Reshaping a minibinder for a UspA-like protein

The target is a UspA-like universal stress protein from Halobacteria.

Target sequence: MYERVLCPTDGSDNAELAAKRAIRMAKQYNAELHVLYVVEKSREDPEQKGLAEKIAEERKAARSVIERLERNAADAGIAVESTVTTGIPRTAIETYADDHDIGAIVIGSTGADGVSEKLLGTVSKYVVNEAPADVLIVRRDSEIE

Starting minibinder sequence: NRVYTAREVERARRRLERLIRKYRRYRASGDPEDLRHLYGMMERFRARFPGLRYAPARDLGELLARFEEAYRAVRRILRRLQ

Predicted complex (target, then binder):
């Protein structure tokens, strides 16, 4: 059914839950797993002092998250492709899914925190509405086996 | 001249429809960053599906014409914004 499954991550606990589900889903469908870590670039102050250092720090943290997910995918016998990019999460996810013919996106309901918008975080809501793929929203109480 | 499967054509059609819808929204808003994002997606589509107009699919020609009109409009706008 799905040939390629995308799991966007920001390293949060919700993203880790989504990653476990994405691995299980990729195994179930014999799909490639694509992991995308987006280092967020703010639109509010692109010339902010220290921005380059903050981005470099997050890129280093991203590698640790990616390496862990790659190990987990390898342990599950799943082909995995990983990408770290800098940009606006919602558009990076949309672009990646379009460019790689992603069939399914597995994403947490919220990012680093519970969002005041009630149902979905801003990124998840955008992805559901705009991405060229089926979307599975993973909530904190989801079982992962 | 690439030959496309029926599945590839259907994927391309869905992408065209999305790009045209996105154009209508972004033209109305006028946000330059949204238009730059859209232009990038249009460029990637054109690179991914060369020669799509030759695929044997009903109504694809009309959809492609609307896409090309939108593509040229966005390019024109962005050139004026530098």
């Amino acid at each position: 059914m799905y040939e390629r499954v995308l799991c966007p991550t920001d390293g949060s606990d919700n993203a880790e839950l989504a990653a476990k589900r994405a691995i299980r889903m990729a195994k179930q469908y014999n799909a490639e797993l694509h992991v995308l870590y987006v280092v967020e670039k703010s639109r509010e102050d692109p010339e902010q002092k220290g921005l380059a250092e903050k981005i470099a720090e997050e890129r280093k943290a991203a590698r640790s998250v990616i390496e862990r997910l790659e190990r987990n995918a390898a342990d599950a016998g799943i082909a995995v492709e990983s990408t770290v990019t800098t940009g606006i999460p919602r558009t990076a996810i949309e672009t990646y899914a379009d460019d790689h013919d992603i069939g399914a996106i597995v994403i947490g309901s919220t990012g680093a925190d519970g969002v005041s918008e009630k149902l979905l975080g801003t990124v998840s809501k955008y992805v559901v509405n705009e991405a060229p793929a089926d979307v599975l929203i993973v909530r904190r109480d989801s079982e992962i086996e | 001249n690439r030959v496309y499967t029926a599945r590839e054509v259907e994927r391309a059609r869905r992408r065209l429809e999305r790009l045209i819808r996105k154009y209508r929204r972004y033209r109305a808003s006028g946000d330059p960053e949204d238009l730059r994002h859209l232009y990038g997606m249009m460029e990637r589509f054109r690179a991914r599906f060369p020669g799509l107009r030759y695929a044997p699919a009903r109504d694809l020609g009309e959809l492609l014409a609307r896409f090309e009109e939108a593509y040229r409009a966005v390019r024109r706008i962005l050139r004026r914004l530098q």

All structures here are computed models, and the binding outcomes are predictions drawn from them, not measurements.

Imagine a binder that differs from the starting design only by L16M. How would its affinity compare? It is predicted to be higher. Neither leucine nor methionine at this first-helix position keeps steady contact with the target, and the binder's R44 loses a hydrogen bond to target T95, so the contacts don't explain the gain. L16M joins the baseline, the best design so far, on which each new step builds.

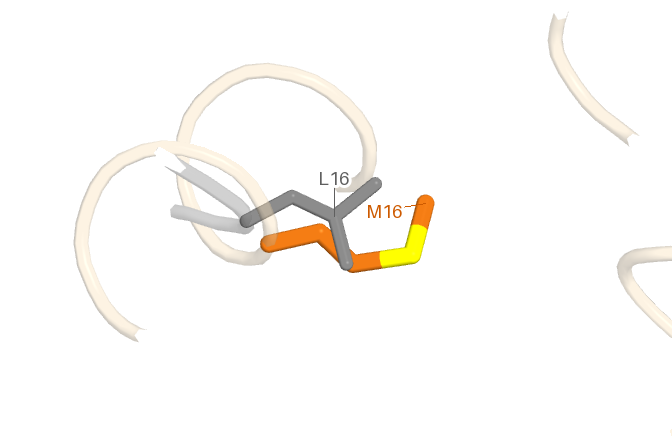
L16M, with the old side chain gray and the new one orange; target residues, blue in close-ups, are too distant to appear here. Here and below, any dashes link polar atoms that lie close in one sampled model; the discussion ignores those that don't recur across predictions.

Is binding lower or higher after R25H? Lower, the prediction says. The arginine on the binder's first helix forms a salt bridge with target E130, while histidine, shorter and mostly uncharged, finds no lasting partner. The binder's R18 also loses its hydrogen bond to the E130 backbone. Both losses probably contribute, and R25 stays.

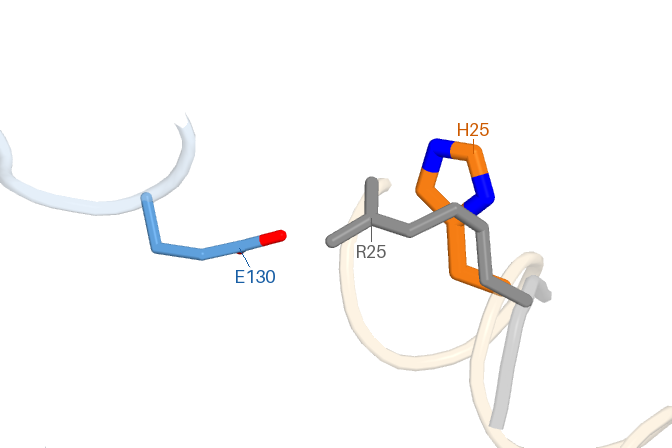
R25H beside target E130.

What does R15M do to the interaction? It is predicted to loosen it. In the baseline, this first-helix arginine rests against target D98, which methionine only grazes. Methionine is long and flexible too, but it brings no positive charge to this acidic spot, a likely reason for the drop. The replacement is set aside.

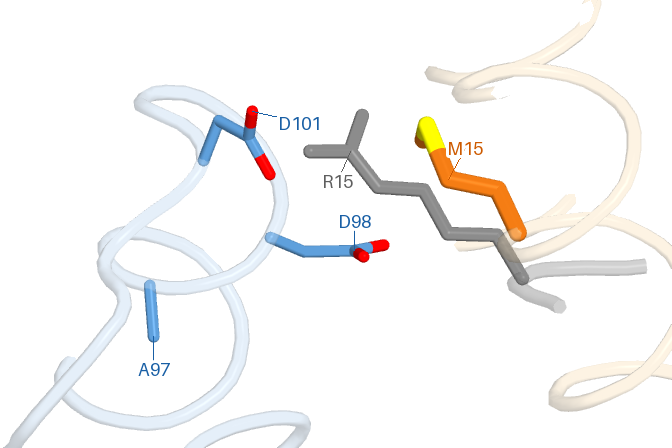
R15M with target A97, D98 and D101.

Would R18N hurt the binder's grip? Yes, it is expected to weaken binding. From the first helix, R18 makes salt bridges with target E94 and D98, donates a hydrogen bond to the backbone of E130 and lies against P132. The variant can't be placed reliably, but a short, neutral asparagine seems unlikely to span those partners. The baseline keeps R18.

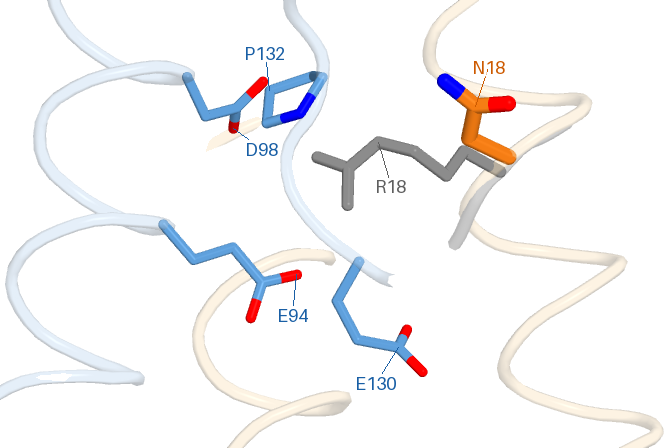
R18N among target E94, D98, E130 and P132.

Does H37W damage binding? It does, and predicted binding suffers badly. On the binder's second helix, H37 nestles against target T91 and E94 and hydrogen-bonds to the latter. With tryptophan, the binding arrangement is uncertain. The larger ring may not fit where histidine supplies both a compact shape and a polar contact. H37 remains.

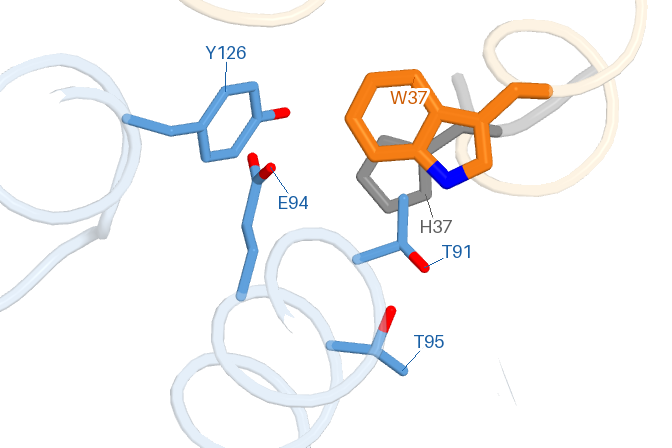
H37W with target T91, E94, T95 and Y126.

Suppose the baseline changes only by M41L. How would its affinity compare? The modelled affinity is higher. Methionine on the second helix touches target E94 and D98, whereas leucine sits against E94 and T95. Its branched, less flexible side chain may fit this patch more neatly. M41L is carried forward alongside L16M.

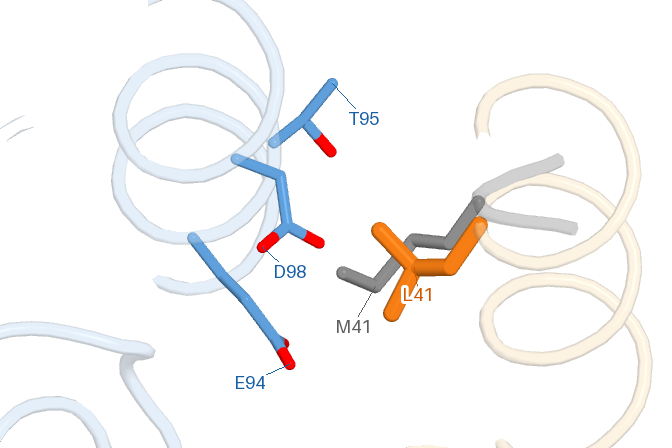
M41L facing target E94, T95 and D98.

Does binding rise or fall after R44Q? It falls sharply in the prediction. This second-helix arginine leans on target T95 and D99 and forms a salt bridge with D99. Glutamine touches and hydrogen-bonds to T95 but gives up D99, and the binder shifts.

In the new position, binder R7 trades target E3 for D101, and binder Y26 and D34 engage target R90. Meanwhile, binder R15 and R18 lose their hydrogen bonds to the target backbone. The new contacts apparently don't make up for the old ones, and R44 stays.

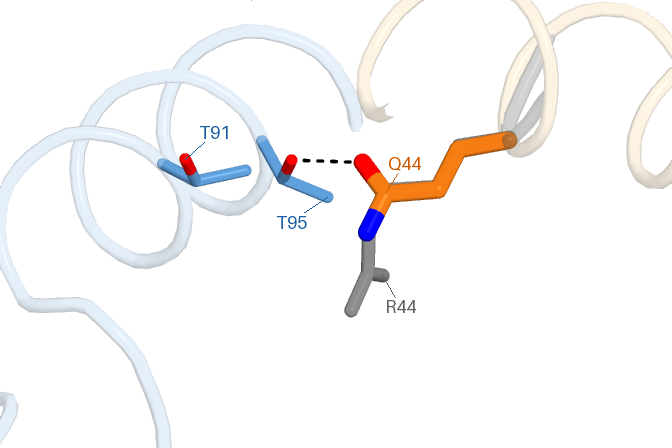
R44Q near target T91 and T95, with the old binder laid onto the new pose.

What does R48L do to the interaction? It loosens it greatly, according to the model. From the second helix, R48 forms a salt bridge with target D101 and a hydrogen bond to the backbone of D99. Leucine can make neither and only brushes D99. Binder L41 also loses contact with target T95, although binder E33 gains a salt bridge with target R43. The replacement is dropped.

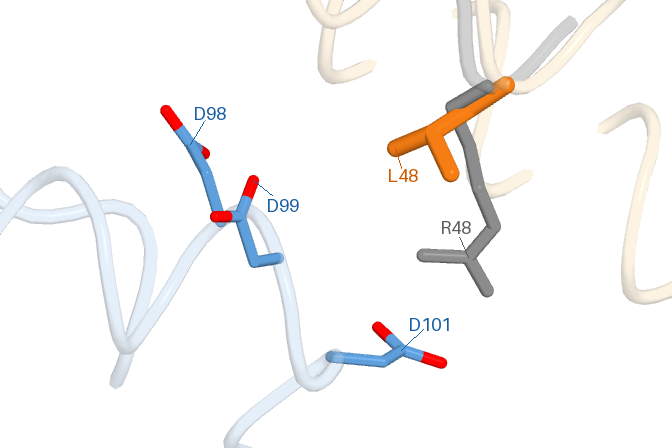
R48L with target D98, D99 and D101.

Would R44I hurt the binder's hold? Yes, binding is predicted to be much weaker. Isoleucine gives up the salt bridge to target D99 and scarcely reaches T91 and T95. The binder shifts again, gaining contacts around target R90 and T91 while losing others with E3, D101 and the E130 backbone. With both a polar and a hydrophobic replacement faring poorly, arginine's charge and reach look important for positioning the binder. R44 is retained.

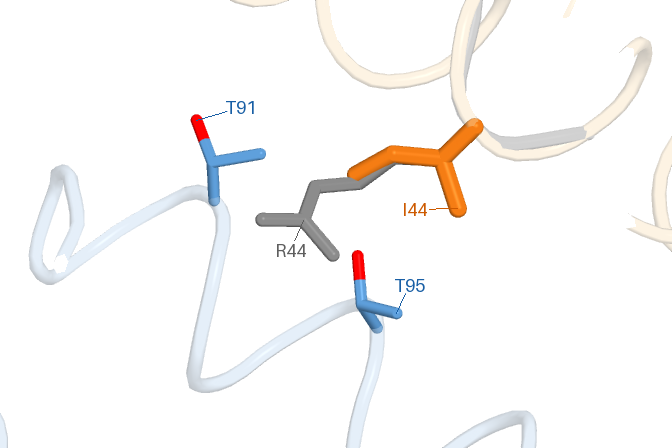
R44I near target T91 and T95, with the old binder laid onto the new pose.

Is R18E harmful to binding? It is, and the predicted loss is large. Glutamate forfeits arginine's links to target E94, D98 and E130, leaving a faint touch on P132. Binder R15 picks up E94 and P132 but loses its hydrogen bond to the target's D98 backbone. A negative charge is probably repelled by so acidic a neighborhood, and the baseline is unchanged.

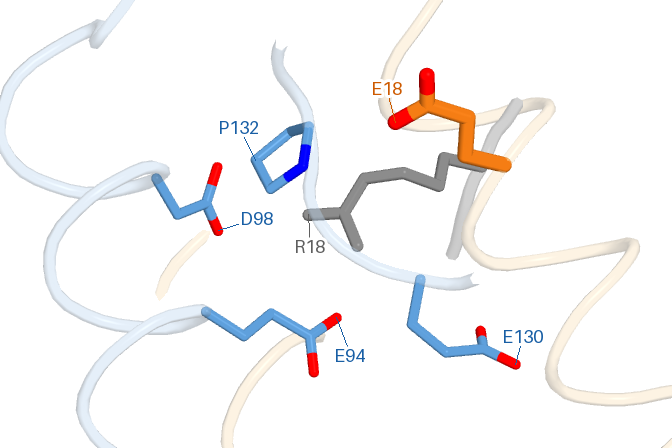
R18E among target E94, D98, E130 and P132.

Picture the baseline with only K22G added. How would its affinity compare? It is computed to be far lower. This first-helix lysine bridges target E94 and E130, and the glycine variant has no dependable placement. Glycine removes the charged side chain and also tends to destabilize helices, so either effect could be responsible. K22 stays.

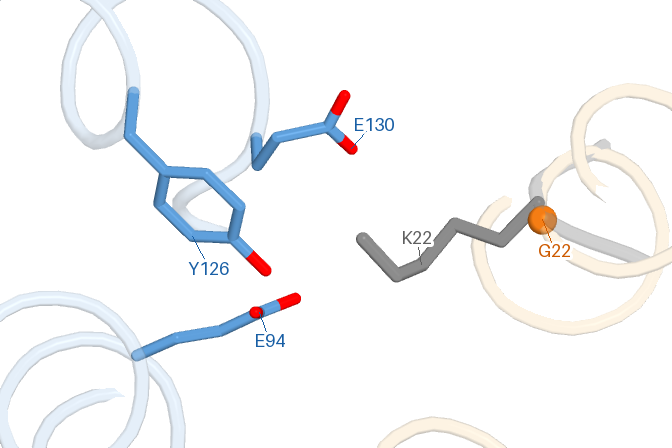
K22G with target E94, Y126 and E130, the variant laid onto the earlier design's pose.

Is binding lower or higher after R7D? Neither; the prediction is essentially the same. The arginine, early in the first helix, pairs with target E3, while aspartate makes no consistent contact. Elsewhere, binder H37 settles against target E94 and binder R48 gains a hydrogen bond to the target's D98 backbone. The E3 bridge may be worth little, or these gains may offset its loss. The baseline keeps R7.

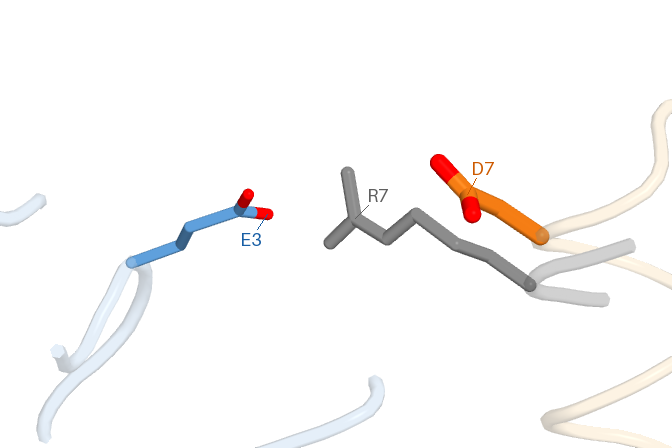
R7D beside target E3.

What effect does R18Y have on the interaction? It is predicted to loosen it severely. The model gives no trustworthy arrangement from which to read new contacts. Tyrosine offers bulk and a hydroxyl, but it can't reproduce arginine's salt bridges with target E94 and D98. Asparagine, glutamate and tyrosine all lack a positive charge, which may be their shared problem. R18 remains.

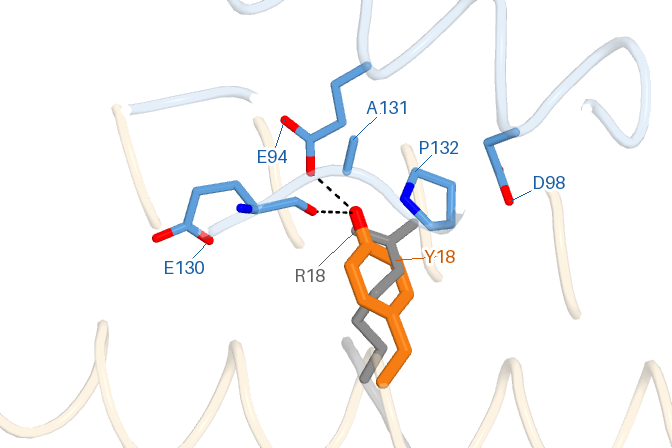
R18Y with target E94, D98, E130, A131 and P132.

Would R15K hurt the binder's grip? No, it is predicted to improve it greatly. Arginine lies against target D98 and hydrogen-bonds to its backbone. Lysine keeps that bond and adds salt bridges with D98 and D101, while binder H37 gains packing against target E94. Together with the methionine result, this suggests that the site favors a positive charge and that the shorter lysine places it better. R15K enters the baseline.

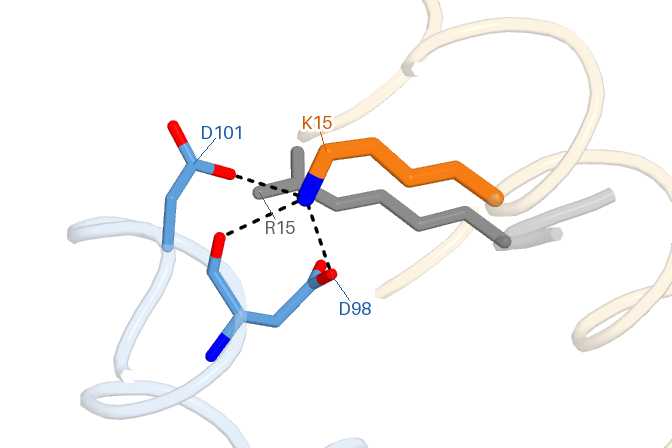
R15K with target D98 and D101.

Does R11L damage binding? It doesn't; predicted binding is stable. On the first helix, R11 rests against target D101 and forms a salt bridge with it, but also sits near the positively charged target R4. Leucine only skims D101. Losing an attraction and a repulsion together may roughly cancel out, and the replacement isn't adopted.

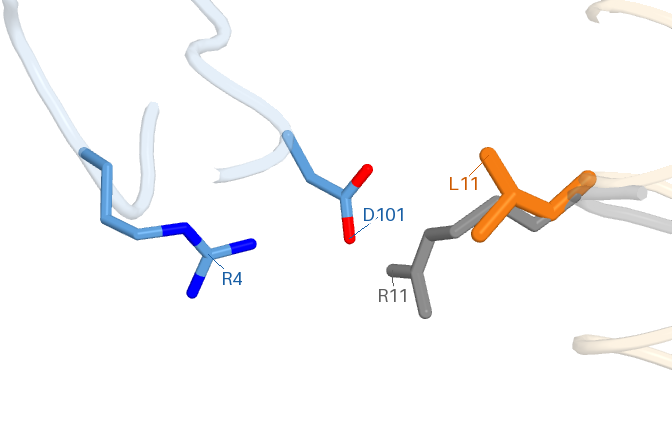
R11L near target R4 and D101.

Imagine a version that differs from the baseline only by L41Y. How would its affinity compare? It is expected to be much lower. Leucine on the second helix sits against target T95, while the tyrosine variant's position is unresolved. Since methionine is accommodated and leucine does better, the rigid aromatic ring may simply be too big. L41 stays.

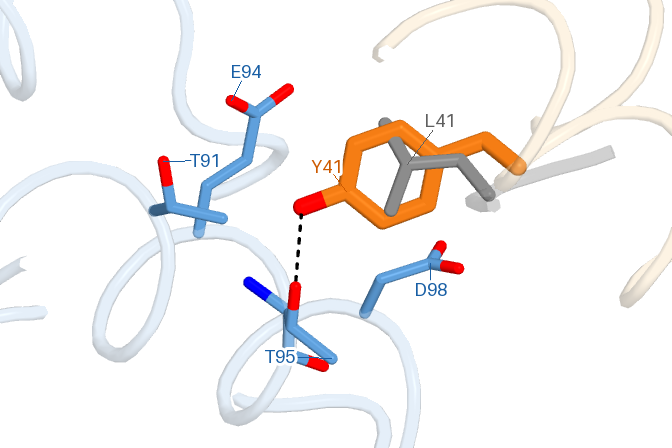
L41Y with target T91, E94, T95 and D98.

The best design overall is L16M+M41L+R15K. It is predicted to bind far better than the starting design, and its interface is modelled with confidence.

Final sequence: NRVYTAREVERARRKMERLIRKYRRYRASGDPEDLRHLYGLMERFRARFPGLRYAPARDLGELLARFEEAYRAVRRILRRLQ

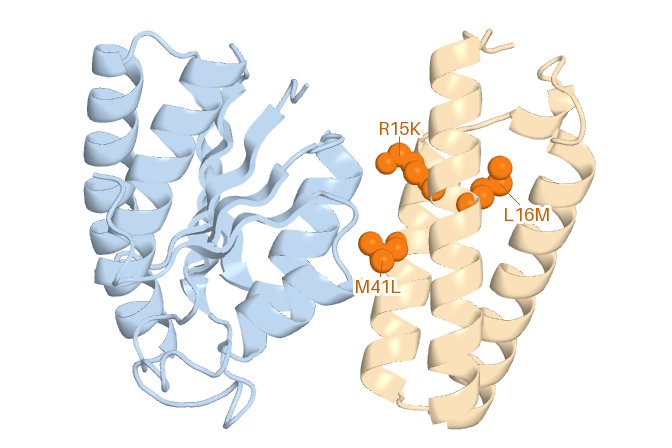
The final complex, with the target pale blue, the binder pale orange and the side chains changed by L16M+M41L+R15K as orange spheres.

For this target, the predictions favor well-placed positive charges against an acidic surface. On the binder's first helix, that means lysine at 15 for target D98 and D101, arginine at 18 for E94 and the E130 backbone, lysine at 22 for E94 and E130, and arginine at 25 for E130. On the second helix, it means arginines at 44 and 48 for target D99 and D101. Geometry seems to matter along with charge, since lysine clearly beats arginine at 15.

Against target T91, E94 and T95, the predictions favor moderately sized side chains: histidine at binder position 37 and leucine at 41. Methionine is preferred to leucine at 16 for no reason visible in the contacts, while positions 7 and 11 each tolerate the one replacement tried. The changes to avoid are large aromatic rings at 37 and 41, and the removal or reversal of positive charge at 15, 18, 22, 25, 44 and 48.